Substitutions in a nanobody against a bacterial DUF2325 domain-containing protein

The target was a bacterial DUF2325 domain-containing protein.

Target sequence: MSVVIVGGNDRMAGRYKDICSSYKCKSKVFTQMPADFENKIGKPDLVIVFTGTCSHKMLGGVKKHTEKSGTPVRHLHSSSASALKNLLSEYRS

Starting nanobody, numbered sequentially along the chain: QVKLQESGGGLVQPGGSLRLSCASSVPVSKLLQMGWYRQAPGKQRELVAGITRLGRTFYADSVKGRFTISRDDAKNTVFLQMNSLTTEDTAVYYCNALVLGSSPLSQYWGQGTQVTVSS

Modelled complex:
Amino acid sequence: MSVVIVGGNDRMAGRYKDICSSYKCKSKVFTQMPADFENKIGKPDLVIVFTGTCSHKMLGGVKKHTEKSGTPVRHLHSSSASALKNLLSEYRS
Amino acid sequence: QVKLQESGGGLVQPGGSLRLSCASSVPVSKLLQMGWYRQAPGKQRELVAGITRLGRTFYADSVKGRFTISRDDAKNTVFLQMNSLTTEDTAVYYCNALVLGSSPLSQYWGQGTQVTVSS
Repeated sequence: MSVVIVGGNDRMAGRYKDICSSYKCKSKVFTQMPADFENKIGKPDLVIVFTGTCSHKMLGGVKKHTEKSGTPVRHLHSSSASALKNLLSEYRS
Repeated sequence: QVKLQESGGGLVQPGGSLRLSCASSVPVSKLLQMGWYRQAPGKQRELVAGITRLGRTFYADSVKGRFTISRDDAKNTVFLQMNSLTTEDTAVYYCNALVLGSSPLSQYWGQGTQVTVSS
């Protein structure tokens, strides 16, 4: 399963990738809005948005891209490792 | 292959209620997630509500507190209870299911059921 994580703390980016790997997920992590953000989201299986640490511009970009592509999106207000683990446990086989 | 069949749509006055049903051809307890989306004329399809395999629910802000998603594993059915309806809720409502094991995840859609809120 491939996931894109949007938001969160810059210092946690590596930990988010490790958590995803422990759930057998390939991941891209965007803690800040890069150039060409919508194209860089691509076509993952799931987009996870940390709404408490995500800018309005990033939220808008995710919404536009995922509404067009049909990609599932989940919102989490907390950007903690626990919150991510709990969510990913719902999508494991 | 997952087949989804919606029912329960119709015409209702503002302030009224409707309950949508989505029957699944496979056990709903084995699906990764089920949900309801809606599409009004000239607009993009939007998420309304979802329920995960483990029973966690989530909602669009526009329906929170008014709509309730639930699941009956014995009937292989997911429900959307819609209360306090307004004309802004008028749309075709689609049932959706996510299945693990494909890349990307496989999504399955029902044919949709029309909900019309009109005075």

All structures and effects on binding came from computed models of the complex, not from measurements.

The first trial, F to W at position 58 in CDR2, sharply decreased predicted affinity, and the starting design remained the incumbent. Both rings lay against target R74, so the contacts did not explain the loss; the larger indole may have fitted less well.

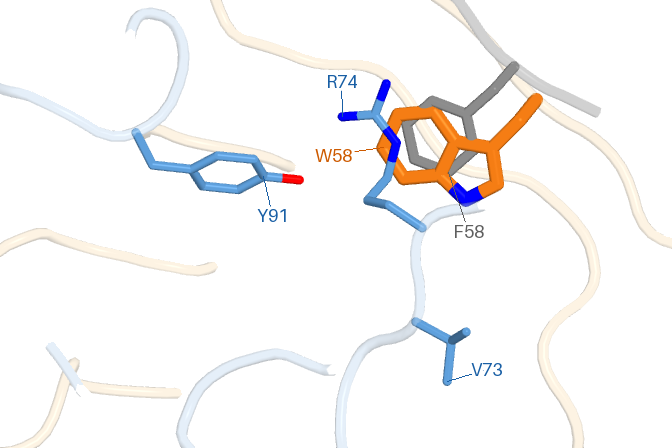
F to W at position 58, with the old side chain gray, the new one orange, and target V73, R74 and Y91 blue. In every panel, a dashed line is a polar contact in that particular model; the discussion ignores those that don't recur across predictions.

Predicted affinity also fell steeply with R to L at position 56 in CDR2. Arginine had rested against target E90 and formed a salt bridge with it. Leucine kept the packing but offered the carboxylate no polar partner, a likely cost, and binder L100 lost contact with target S93.

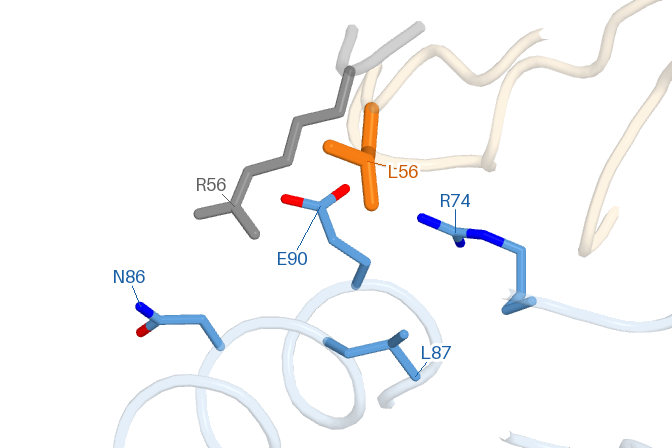
R to L at position 56, with target R74, N86, L87 and E90.

Q to N at position 107 in CDR3 brought a large decrease in predicted affinity. Glutamine had hydrogen-bonded to the backbone of target G70 and leaned on target P72. Asparagine, one methylene shorter, may have lacked the reach, but the modelled pose was too uncertain to tell.

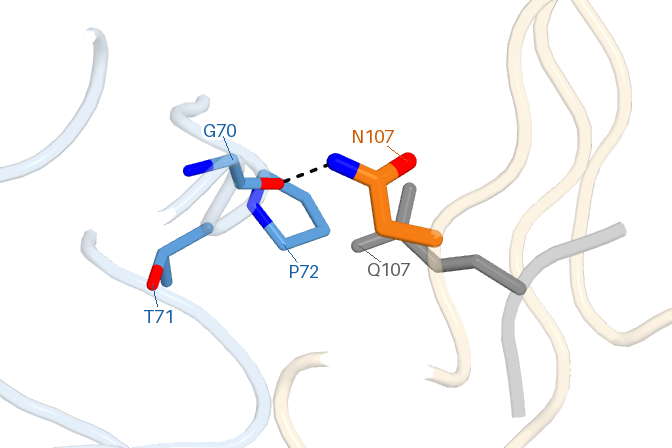
Q to N at position 107, with target G70, T71 and P72.

With L to Y at position 32 in CDR1, predicted affinity dropped far below the incumbent's. Leucine had sat against target Y91. The variant could not be placed reliably, so crowding by the larger ring was only a possible cause.

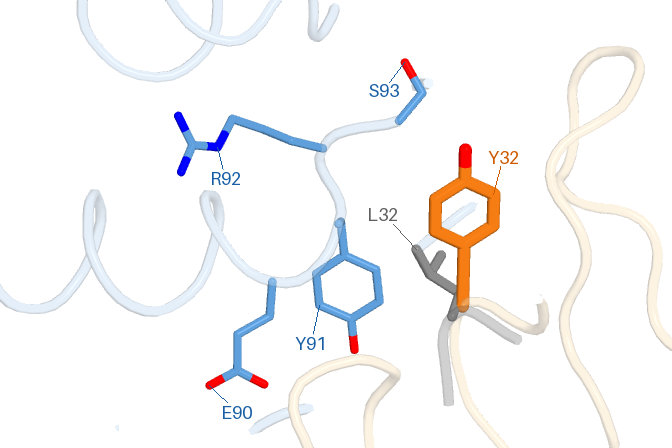
L to Y at position 32, with target E90, Y91, R92 and S93.

G to R at position 101 in CDR3 increased predicted affinity, and this design became the incumbent. Neither residue touched the target consistently. Binder L100 shifted from target S93 to M1, and binder Q107 lost its packing against target P72. The benefit may have been indirect, through the loop's shape or charge.

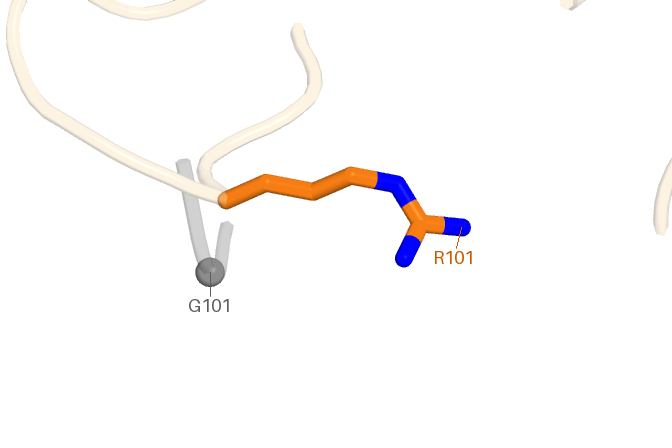
G to R at position 101, with no target residue near enough to draw.

Predicted affinity rose with P to R at position 104 in CDR3, which was carried forward. Proline had only grazed target K43 and D45, whereas arginine formed a salt bridge with D45, probably the main gain. Binder S103 traded its hydrogen bond to that aspartate for a backbone pairing with target M1, and binder L105 replaced L100 against that methionine. Binder R56 also gained a hydrogen bond to the backbone of target N86.

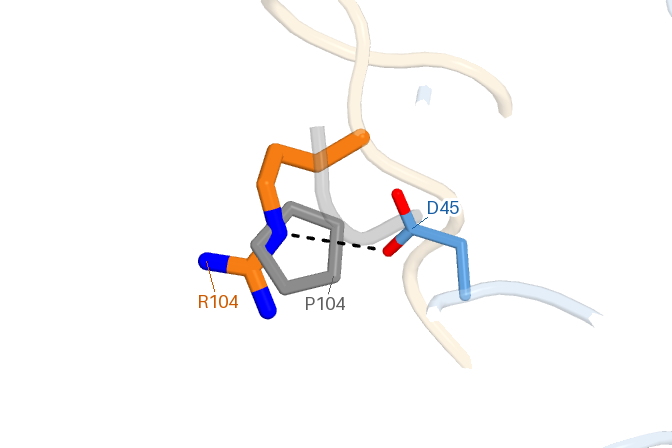
P to R at position 104, with target D45 and the old binder laid onto the new pose.

The next trial, L to N at position 32, increased predicted affinity and supplied a new incumbent. Asparagine kept leucine's contact with target Y91 and added hydrogen bonds to the backbone of target E90 and R92. A compact amide can donate and accept hydrogen bonds, which plausibly suited this exposed backbone better than leucine or bulky tyrosine. Binder L100 also gained contacts with target M1 and R92, and binder L105 with target Y91.

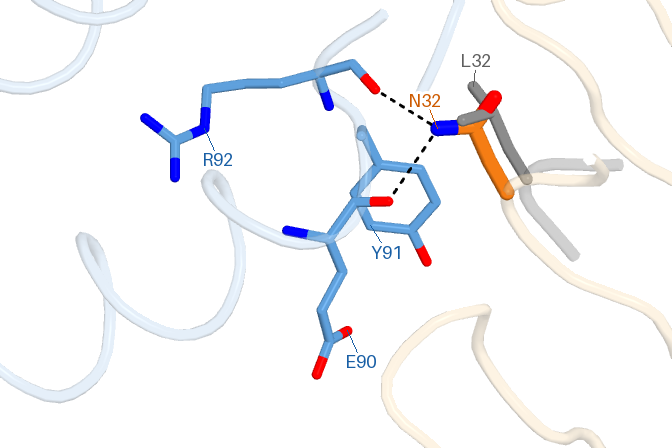
L to N at position 32, with target E90, Y91 and R92.

S to G at position 103 in CDR3 left predicted affinity essentially unchanged, so serine stayed. Both residues made the same backbone-to-backbone hydrogen bond with target M1, which requires no side chain.

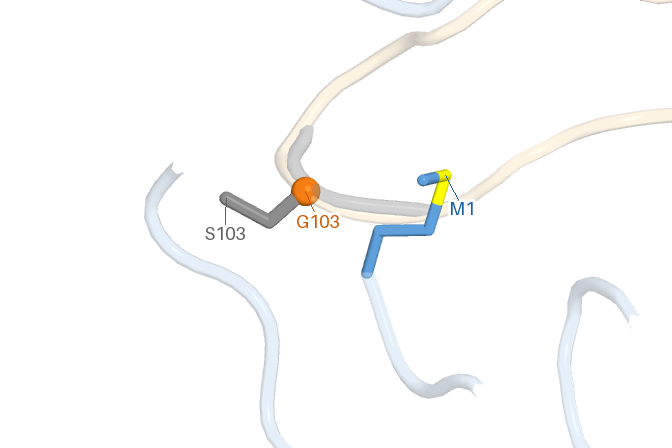
S to G at position 103, with target M1.

Predicted affinity held about level with R to T at position 56, and the incumbent stood. Threonine replaced arginine's packing and salt bridge to target E90 with a hydrogen bond, and removed a positive charge near target R74. Set beside the leucine result, this suggested that a polar partner for E90 mattered more than charge, although the two trials had different incumbents.

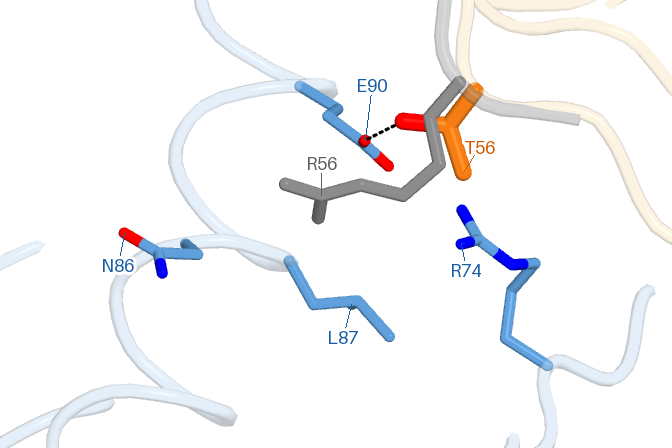
R to T at position 56, with target R74, N86, L87 and E90.

L to R at position 105 in CDR3 decreased predicted affinity greatly. Leucine had nestled against target M1, D45 and Y91, with its backbone hydrogen-bonded to D45. Arginine instead bonded to the backbone of target P44 and lay along target D45 and P72. Binder N32 lost its contacts with target E90 and Y91, while binder L100 moved from target R92 to Y91. Removing a hydrophobic anchor apparently unsettled its neighbours.

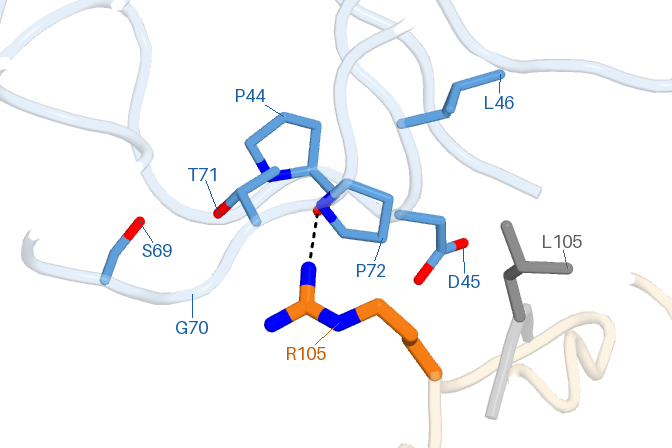
L to R at position 105, with target residues including P44, D45 and P72.

K to S at position 30 in CDR1 made no appreciable difference to predicted affinity and was not kept. Neither side chain had a persistent contact with the target.

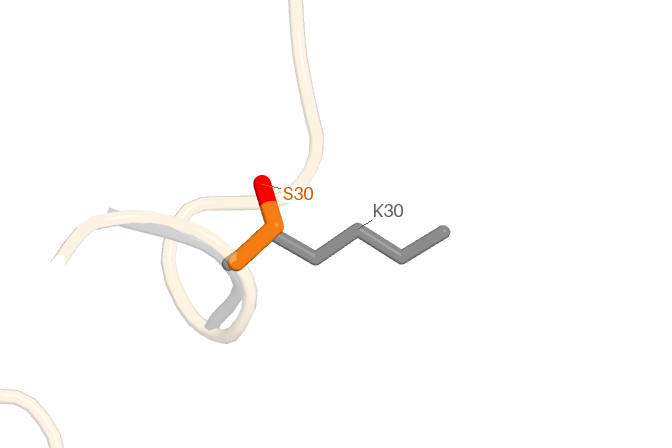
K to S at position 30, with no target residue near enough to draw.

After R to D at position 53 in CDR2, predicted affinity fell sharply. Arginine had hydrogen-bonded to the backbone of target S89, whereas aspartate only brushed target E90. The short carboxylate could not donate such a bond and may have been repelled by the glutamate. Binder N32 again lost its contacts with target E90 and Y91.

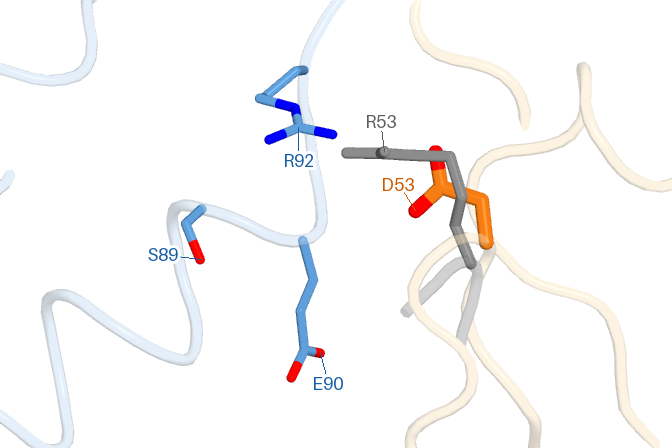
R to D at position 53, with target S89, E90 and R92.

L to F at position 100 in CDR3 left predicted affinity about where it was, and leucine was retained. Phenylalanine still touched target M1 and R92, though not S93, while one hydrogen bond from binder N32 moved from the backbone of target R92 to that of Y91. Either hydrophobic side chain seemed adequate.

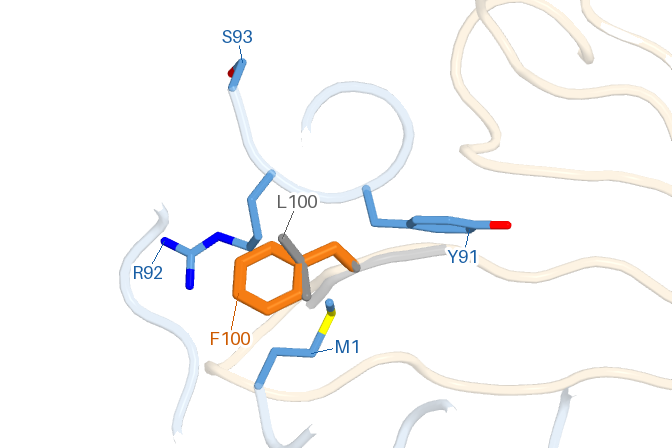
L to F at position 100, with target M1, Y91, R92 and S93.

The substitution of L to V at position 105 produced a large decrease in predicted affinity. Valine preserved the contacts with target M1 and D45 but not Y91. Binder N32 also stopped packing against that tyrosine and shifted a hydrogen bond from target R92 to the Y91 backbone, and binder L100 left target S93. Both replacements of binder L105 thus lost the same two packing contacts with target Y91, suggesting that leucine's length and shape mattered.

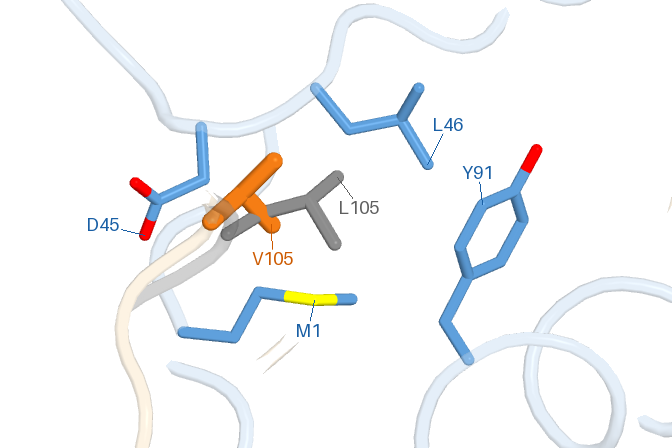
L to V at position 105, with target M1, D45, L46 and Y91.

F to Y at position 58 decreased predicted affinity. Tyrosine lay against target R74 as phenylalanine had, so the contacts gave no explanation. Together with tryptophan, it hinted that the site tolerated additions to the ring poorly.

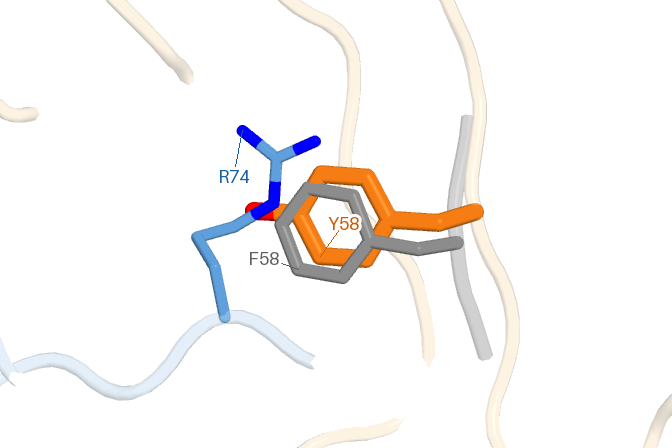
F to Y at position 58, with target R74.

With Q to M at position 33 in CDR1, predicted affinity dropped steeply. Glutamine had both hydrogen-bonded to and packed against target Y91, while methionine made only glancing contact with target R74 and Y91. The side chains are similar in length, so the amide was probably what counted.

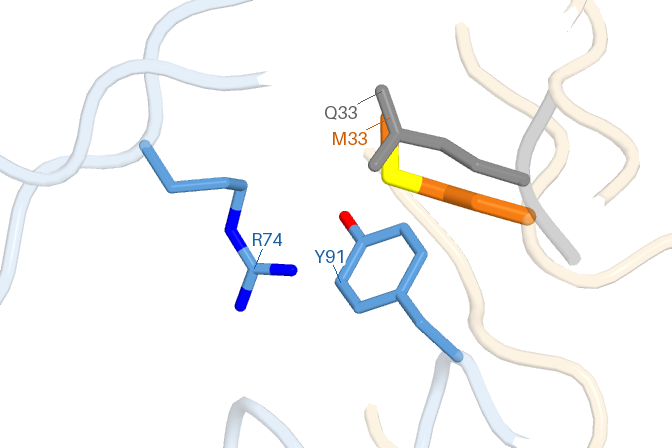
Q to M at position 33, with target R74 and Y91.

S to R at position 103 had little effect on predicted affinity and was not adopted. As with glycine, the backbone hydrogen bond to target M1 persisted, and the long side chain added no contact.

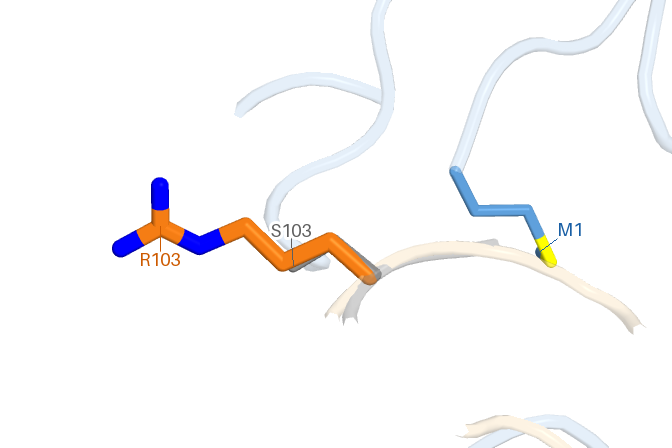
S to R at position 103, with target M1.

The best design combined L to N at position 32, G to R at position 101 and P to R at position 104. Its predicted affinity was far above that of the starting nanobody, and its interface was modelled with confidence.

Final sequence: QVKLQESGGGLVQPGGSLRLSCASSVPVSKLNQMGWYRQAPGKQRELVAGITRLGRTFYADSVKGRFTISRDDAKNTVFLQMNSLTTEDTAVYYCNALVLRSSRLSQYWGQGTQVTVSS

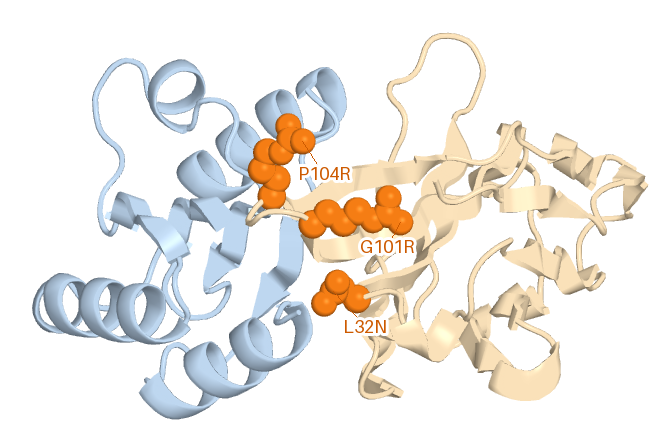
The whole final complex, with the target pale blue, the binder pale orange and the side chains that differ from the start as orange spheres.

The predictions favored a binder that surrounded target Y91 with a compact amide at position 32 for the adjacent backbone, a hydrogen-bonding glutamine at 33, and a leucine at 105 that also reached target M1. Near the target's acidic residues, they favored arginine at binder position 104 for D45, a polar partner at 56 for E90, and arginine over aspartate at 53. Phenylalanine was preferred at 58 against target R74, glutamine at 107 for the backbone of target G70, and arginine at 101 for reasons the contacts left unclear. Binder positions 30, 100 and 103 tolerated the substitutions tried. The changes to avoid, by these predictions, were bulkier side chains at 32 or 58, nonpolar ones at 33 or 56, shorter ones at 105 or 107, a positive charge at 105 and a negative one at 53.